Researcher: The target is the molybdopterin synthase sulfur carrier subunit from Planctomycetaceae.

Target sequence: MTIQQIQIKLFARAKELAESELISVSVKQGATVAQLRQAMAEQFPQLQPLSSQLLIAVDNAYAGEDQPLNAQQEVACFPPVSGG

Starting minibinder: SMLTESEKRIIELGLLLAEYLSEESPEVARLLEAGGDDAEEIAEVIKEQEGLDDDDAATYGRMVASALNIIKEYRRKNQ

The predicted pose of the binder on its target:
């Protein structure tokens, strides 16, 4: 099984919880957005409260849950703005 | 003329971000309801909210504006 590192740019509350603008998440090659979402919550537990609410974008466009990922793509996560 | 798949996904992202912003900010909601579609104007209204730095506001503003301008151009071409 081949593992890739996906670089994820974080905004707003996600950036605050991770204390970083950028994180690296390990997933298998060919992992989907859904699998990245799960791996992100597992590898960065501080993000787990937002995990299901994050909008995941690839190359500045909405990425569907079944979309496969590779390390050359720009991945970003946008949380709800209202942190309450 | 038809929207490309890329354009559809850009629209989807920007409209979802607009929804997030409008739920928290009546000011953003009013701007967008009035037809505001300029990235810098949207970002300026967002900056007045606590919890978003200038770079976050600029990014959100650009994403929302991109969606609105694609929609506007699509509607213009299909009149």
């Amino acid at each position: 099984m081949t593992i890739q590192q996906i670089q994820i740019k974080l905004f707003a509350r996600a950036k605050e919880l991770a204390e970083s603008e950028l994180i690296s998440v390990s997933v298998k090659q060919g992992a989907t957005v859904a699998q990245l979402r799960q791996a992100m919550a597992e590898q960065f537990p501080q993000l787990q409260p937002l995990s299901s609410q994050l909008l995941i974008a690839v190359d500045n466009a909405y990425a569907g849950e079944d979309q496969p990922l590779n390390a050359q793509q720009e991945v970003a996560c946008f949380p709800p703005v209202s942190g309450g | 003329s038809m929207l490309t798949e890329s354009e559809k996904r850009i629209i989807e992202l920007g409209l979802l971000l607009a929804e997030y912003l409008s739920e928290e900010s009546p000011e953003v909601a009013r701007l967008l309801e009035a037809g505001g579609d300029d990235a810098e104007e949207i970002a300026e209204v967002i900056k007045e909210q606590e919890g978003l730095d200038d770079d976050d506001a600029a990014t959100y503003g650009r994403m929302v504006a991109s969606a609105l301008n694609i929609i506007k151009e699509y509607r213009r071409k299909n009149q």

Modeller: Every structure and effect on binding here is a model's prediction, with no measurement behind it.

Researcher: The first variant is Met63His, in the binder's fourth helix, where the methionine rests against target Asn60. What happens?

Modeller: The modelled interface improves, and this variant becomes the reference, the design that further substitutions are made on and compared with. His63 keeps the contact with target Asn60 and also reaches Phe78. A flat, polar ring plausibly suits a spot between an amide and an aromatic side chain.

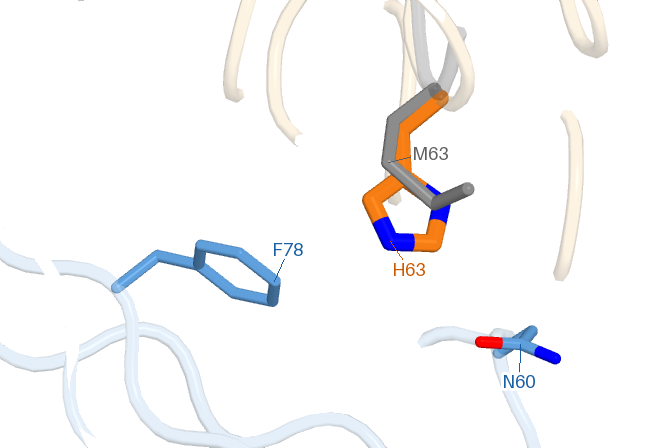
Met63His beside target Asn60 and Phe78, with the old side chain in gray, the new one in orange and target residues in blue. Each close-up shows one of several predicted models, with close polar atoms joined by dashes; the discussion ignores those that don't recur across predictions.

Researcher: In the same helix, Tyr60 touches target Phe11, Phe78 and Val81 and hydrogen-bonds to the backbone of Pro79. How does Tyr60Trp fare?

Modeller: Predicted affinity falls sharply. Tryptophan meets the same three side chains but loses the hydrogen bond. Elsewhere, binder Leu17, Tyr20 and Glu50 lose their links to target Leu55, Gln53 and Val81, respectively, suggesting that the larger ring shifts how the binder sits.

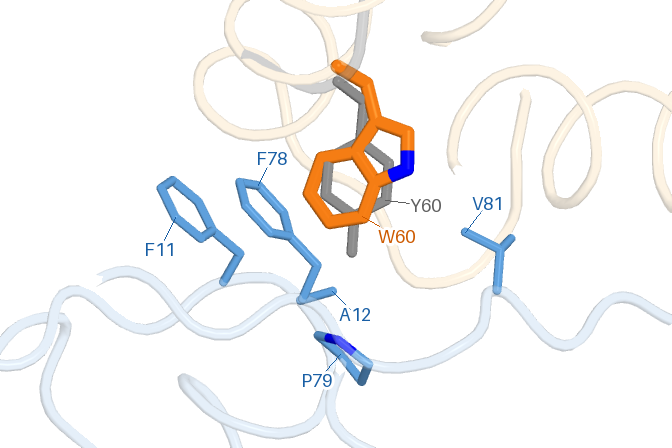
Tyr60Trp with target Phe11, Phe78, Pro79 and Val81.

Researcher: Glu24, in the binder's first helix, lies against target Ser82. What about Glu24Arg?

Modeller: It underperforms in silico. Arginine finds no lasting contact with the target, so a long, positive side chain seems poorly matched to this uncharged stretch of loop.

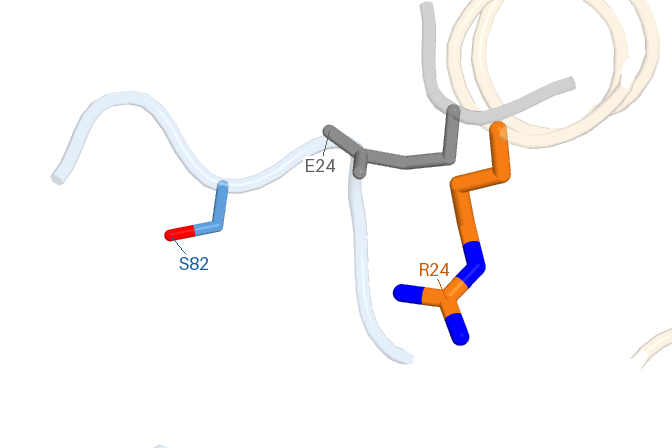
Glu24Arg with target Ser82.

Researcher: Thr59, in the binder's fourth helix, touches target Phe11 and Phe78. What does Thr59Phe do?

Modeller: The modelled interface deteriorates badly. The new ring keeps both neighbours and adds target Ala76, but binder Leu17 leaves target Leu55, and binder Tyr20 trades target Gln53 and Pro79 for Val81. Extra bulk here probably displaces the first helix.

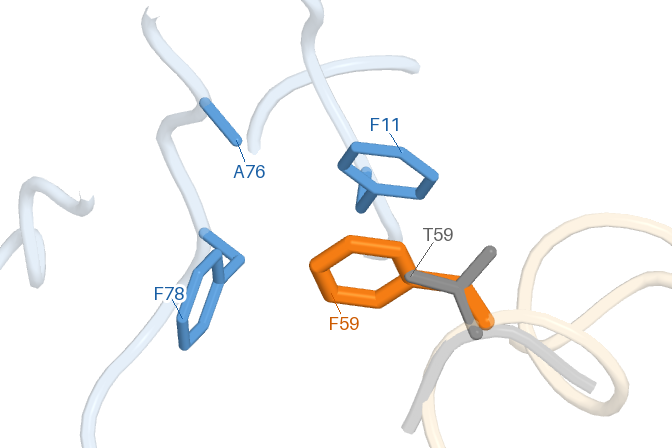
Thr59Phe with target Phe11, Ala76 and Phe78.

Researcher: Back at the binder glutamate beside target Ser82, how does Glu24Ala compare?

Modeller: Predicted affinity rises, and Ala24 joins His63 in the reference. The alanine sits against target Val81, which binder Glu50 no longer contacts, and binder Gln49 gains a hydrogen bond to the backbone of target Ser82. A methyl group likely suits the valine and leaves the loop room to settle.

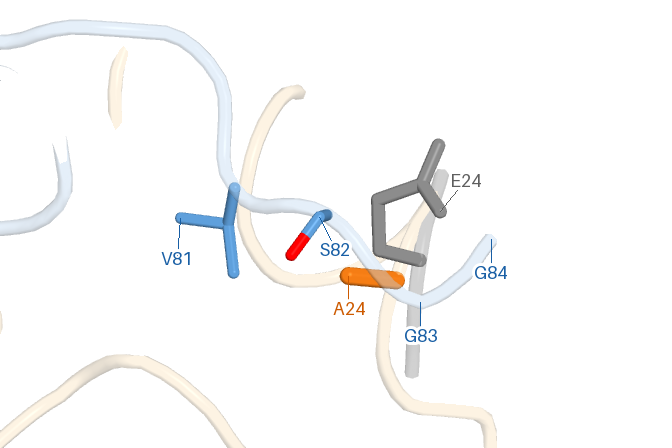
Glu24Ala with target Val81, Ser82, Gly83 and Gly84.

Researcher: Next come Glu12Lys and Gln49His together. Binder Glu12, in the first helix, touches target Tyr62, while binder Gln49, in the third, touches target Val81 and makes that bond to Ser82.

Modeller: Predicted affinity is about level, so the reference stays. Lys12 and His49 retain the packing, the Ser82 bond goes, and binder Arg9 and Ile10 gain contacts with target Tyr62 and Ala61, respectively. The effects may be small, or they may cancel.

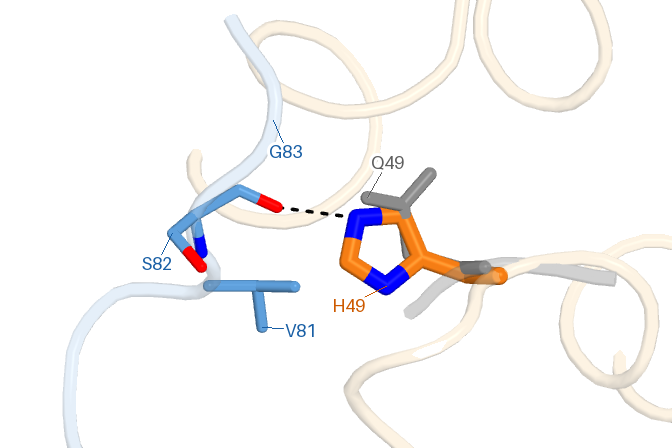
Gln49His with target Val81, Ser82 and Gly83.

Researcher: And Glu50Pro with Thr59Ser? The glutamate, in the binder's third helix, only grazes target Ser82, and the threonine meets target Phe11 and Phe78.

Modeller: The pair performs much like the reference in silico and is not kept. Pro50 reaches target Gly84, and Ser59 retains only Phe11. Binder His63 gains a hydrogen bond to target Asn60, while binder Leu13 loses target Phe78. A smaller residue at 59 appears tolerable, at least in this pairing.

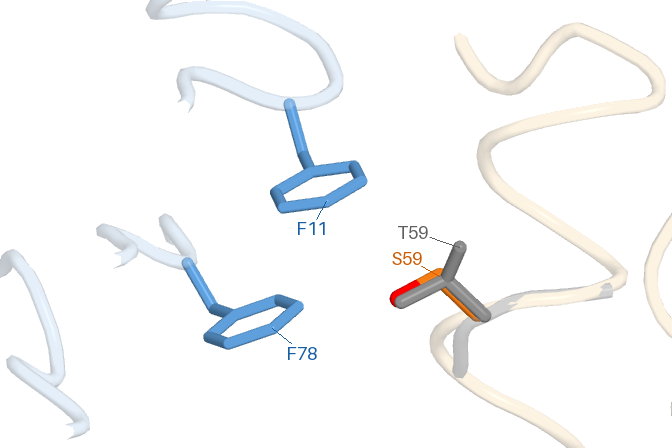
Thr59Ser with target Phe11 and Phe78.

Researcher: Arg9, in the binder's first helix, shares a backbone-to-backbone hydrogen bond with target Tyr62. What follows from Arg9Ser?

Modeller: Predicted binding is essentially unchanged, and the reference keeps arginine. Serine makes the same bond, presumably because a main-chain interaction asks little of the side chain.

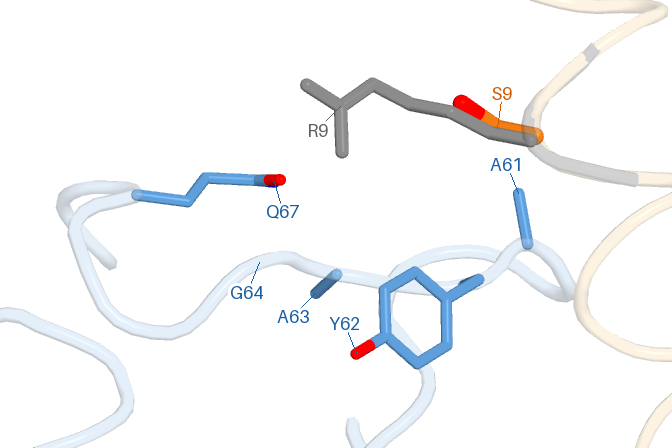
Arg9Ser with target Ala61, Tyr62 and Ala63.

Researcher: In the current reference, binder Tyr60 touches target Phe78 and bonds to the backbone of Pro79. What about Tyr60Val?

Modeller: It is predicted to diminish binding greatly. The binder cannot be placed reliably on the target, so there are no new contacts to read. Valine may be too short to fill the ring's space, and its branching is also less favorable in a helix.

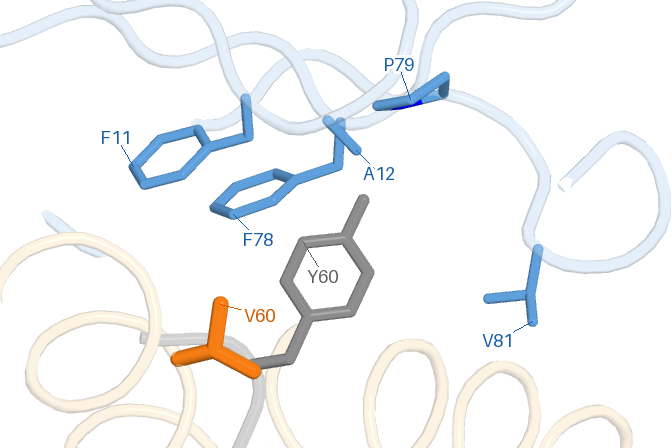
Tyr60Val with target Phe11, Phe78, Pro79 and Val81.

Researcher: Another variant combines Thr59Lys and Tyr60Leu, replacing that same tyrosine and the threonine beside target Phe11 and Phe78.

Modeller: It underperforms severely in silico, again with no trustworthy arrangement of the complex. Losing the ring could be enough, given the valine result, though a charge beside two phenylalanines could also be costly. Their shares cannot be separated.

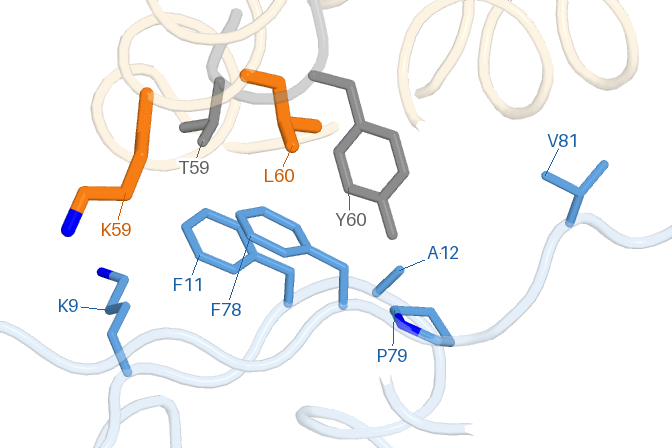
Thr59Lys and Tyr60Leu with target Lys9, Phe11, Phe78 and Pro79.

Researcher: Leu17, in the binder's first helix, lies against target Leu55 and Phe78. How does Leu17Tyr do?

Modeller: Predicted affinity falls steeply. The docking is too uncertain for contacts to explain why, but a rigid ring with a polar tip may not fit the nonpolar space that leucine occupies.

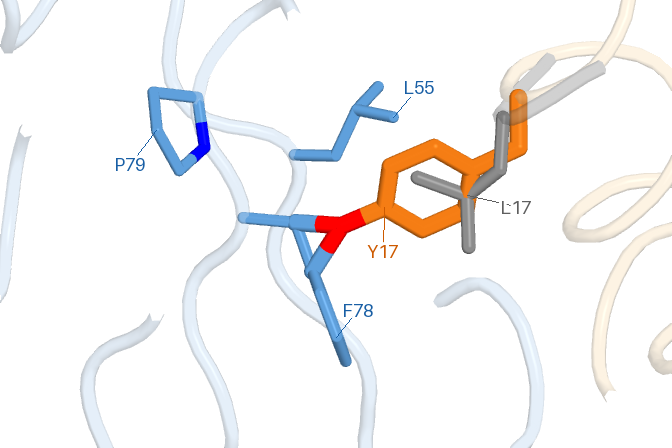
Leu17Tyr with target Leu55, Phe78 and Pro79.

Researcher: Binder Ala24 touches target Val81. What is the effect of Ala24Lys?

Modeller: The modelled interface deteriorates. Lysine contacts target Ser82 instead, and binder Gln49 loses its bond to that residue's backbone. Glutamate, arginine and lysine all trail alanine here, which suggests that long, charged side chains fit poorly whatever their sign.

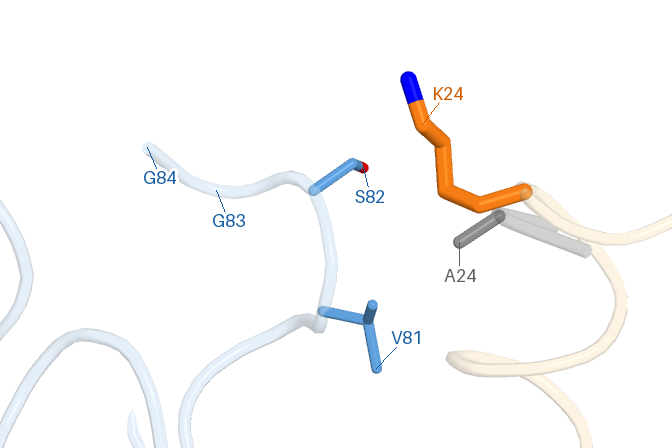
Ala24Lys with target Val81, Ser82, Gly83 and Gly84.

Researcher: Now Tyr20Asp with Gln49Ser. Tyr20, in the binder's first helix, touches target Leu55, Pro79 and Pro80 and hydrogen-bonds to the backbone of Gln53. Binder Gln49 touches target Val81 and bonds to the Ser82 backbone.

Modeller: This variant outperforms the reference in silico and replaces it, carrying both substitutions forward. Asp20 lies against target Pro80 and Val81, and hydrogen-bonds to the backbones of Val81 and Ser82 and to the Ser82 side chain. Ser49 has no persistent contact. Binder Leu13 gains target Leu55 and Asn60, and binder Leu21 gains target Val81, while binder Leu52 loses that valine and binder Tyr60 loses its bond to target Pro79. A short carboxylate accepting hydrogen bonds from the loop is a likely explanation, although neither substitution appears alone.

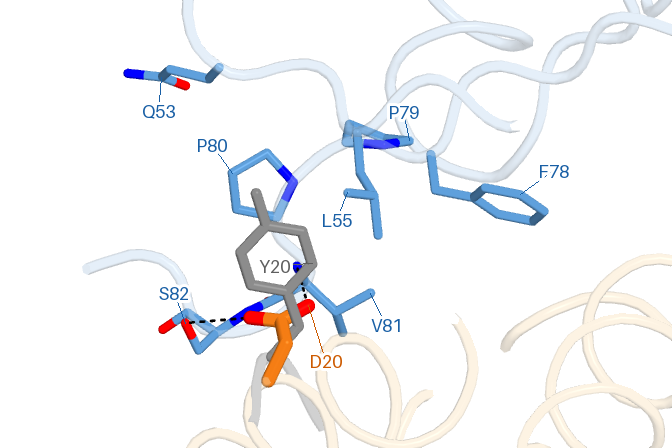
Tyr20Asp with target Gln53, Leu55, Pro79, Pro80, Val81 and Ser82.

Researcher: What does Glu12Lys do by itself, with the binder's glutamate still against target Tyr62?

Modeller: Predicted affinity holds about steady, and the reference is unchanged. Lysine touches the same ring, so the contact probably relies on the carbon stretch that both side chains share more than on charge.

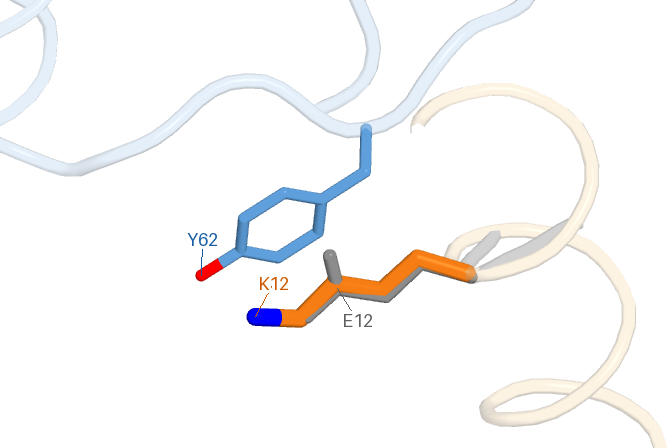
Glu12Lys with target Tyr62.

Researcher: Take Ala24Glu with His63Glu. Binder Ala24 now touches target Val81 and Ser82, and binder His63 touches target Asn60 and Phe78.

Modeller: Together they are predicted to diminish binding. Glu24 only brushes target Val81 and Gly83, Glu63 hardly reaches Asn60 and Phe78, and binder Glu23 loses target Ser82. Both sites loosen, perhaps because carboxylates prefer water to these partly nonpolar surfaces, so either substitution could be responsible.

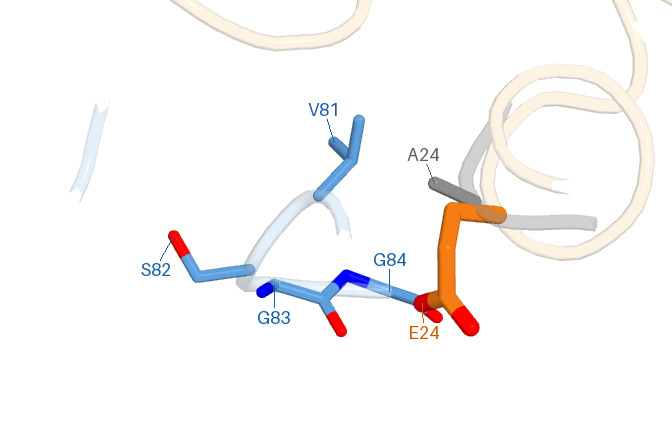
Ala24Glu with target Val81, Ser82, Gly83 and Gly84.

Researcher: What about Asp20Gln with His63Ile? The binder's aspartate bonds to target Val81 and Ser82, and its histidine spans target Asn60 and Phe78.

Modeller: There is a large fall in predicted affinity. Gln20 skims target Pro79, Pro80 and Val81 without the hydrogen bonds, and Ile63 keeps only Phe78. Binder Tyr60 gains target Phe11, but binder Leu13 and Glu23 lose target Phe78 and Ser82, respectively. The missing bonds are a plausible cause, though the isoleucine may contribute.

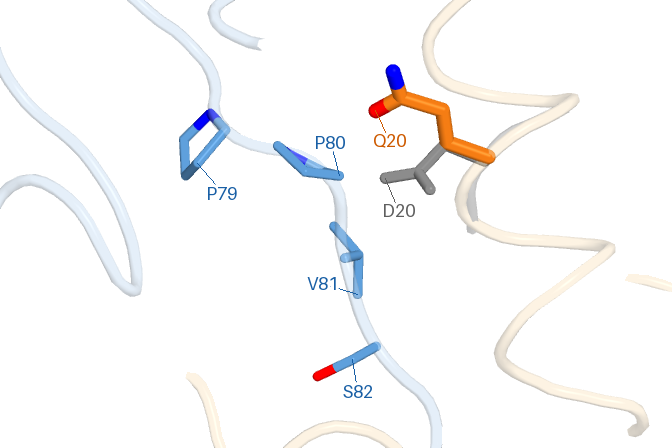
Asp20Gln with target Pro79, Pro80, Val81 and Ser82.

Researcher: Asp20Glu and Ala24Glu change two binder residues that both contact target Val81 and Ser82. How does that pair compare?

Modeller: It underperforms in silico. Glu20 still touches target Pro80 and Val81 but makes none of aspartate's hydrogen bonds. Glu24 keeps only Val81, and binder Glu23 loses target Ser82. One extra methylene may carry the carboxylate at 20 past its partners, but glutamate at 24 already trails alanine, so the cost may be shared.

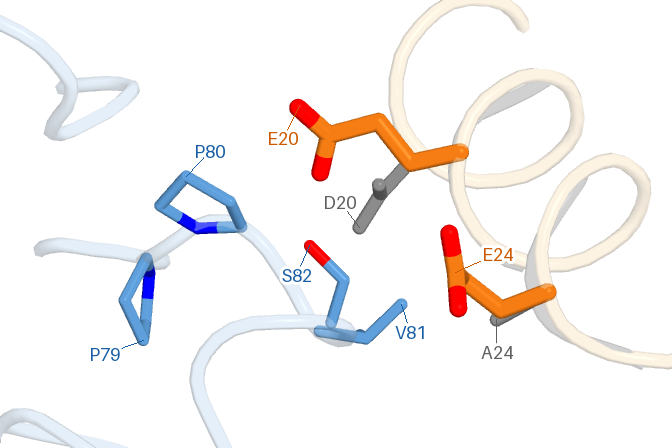
Asp20Glu and Ala24Glu with target Pro79, Pro80, Val81 and Ser82.

Researcher: Asp56, in the binder's fourth helix, touches target Phe11, hydrogen-bonds to the Ala12 backbone and forms a salt bridge with Lys15. What happens with Asp56Ile?

Modeller: The modelled interface deteriorates greatly. Isoleucine keeps the Phe11 contact but can make neither polar interaction. Binder Asp53 also loses its bridge to target Lys15 and sits near the like charge of target Glu16. Binder Asp55 picks up the lysine, and target Val81 exchanges binder Leu21 and Glu50 for Leu52. Those gains apparently cannot replace an aspartate that secures both backbone and charge.

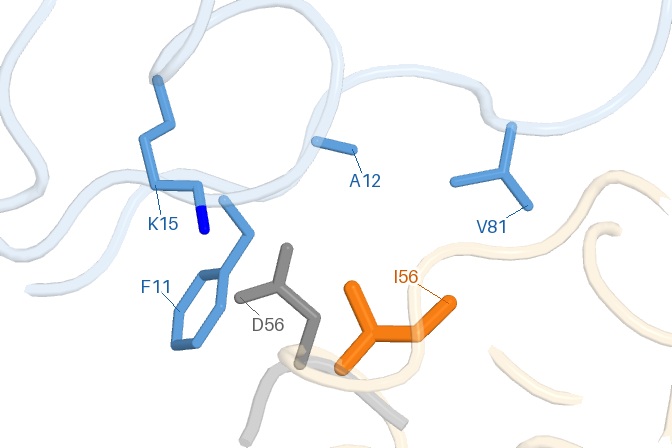
Asp56Ile with target Phe11, Ala12, Lys15 and Val81.

Researcher: And Ile10Thr with Tyr60Ser? Ile10, in the binder's first helix, has only glancing contact with target Asn60 and Ala61, while binder Tyr60 rests on target Phe78 and Val81.

Modeller: Predicted affinity falls a long way. Thr10 remains peripheral, Ser60 has no stable contact, and binder Leu13 loses target Phe78. The serine is the likelier cause, given the other variants at 60, though it is not isolated. Since this reference already lacks the bond to target Pro79, the tyrosine's shape may matter more than its hydrogen bond.

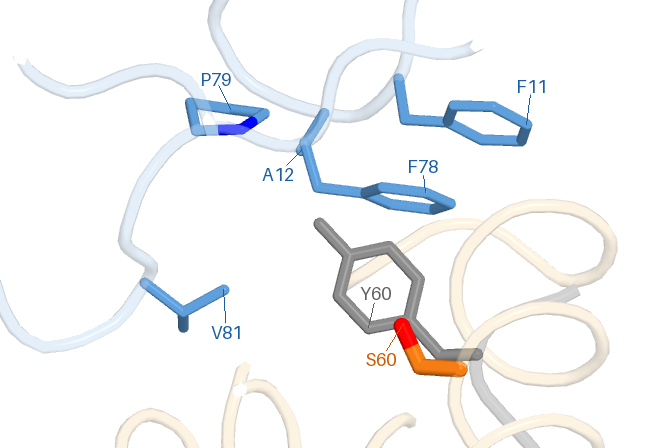
Tyr60Ser with target Phe11, Phe78, Pro79 and Val81.

Researcher: Which design ranks highest overall?

Modeller: The one carrying Tyr20Asp, Glu24Ala, Gln49Ser and Met63His. It far outperforms the starting design in silico, and its interface is predicted with confidence.

Its sequence: SMLTESEKRIIELGLLLAEDLSEASPEVARLLEAGGDDAEEIAEVIKESEGLDDDDAATYGRHVASALNIIKEYRRKNQ

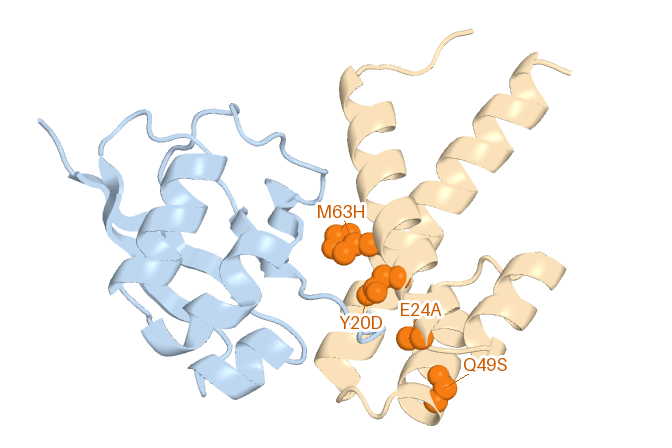
The whole final complex, with the target in pale blue, the binder in pale orange and side chains that differ from the start as orange spheres.

Researcher: What does this target want from a binder?

Modeller: The predictions favor a closely fitted nonpolar centre with polar anchors beside it. In the centre, binder Leu13, Leu17, Thr59, Tyr60 and His63 surround target Phe78, while binder Leu13 and Leu16 cover target Leu55 and Tyr62. Among the residues compared, the preferences are leucine at 17, a small side chain at 59, tyrosine at 60 and histidine at 63.

At the target's Val81 and Ser82, the favored arrangement is a short hydrogen-bond acceptor, aspartate, at binder position 20, with a small alanine at 24. At target Ala12 and Lys15, it is aspartate at binder position 56, supported by Asp53. Binder positions 9 and 12 look more permissive, accepting serine and lysine respectively.

The predictions argue against aromatic bulk at binder positions 17 and 59, long charged side chains at 24, a nonpolar residue at 56, and either enlarging or shrinking Tyr60. Longer side chains in place of Asp20 also look unfavorable, although that evidence comes only from paired substitutions.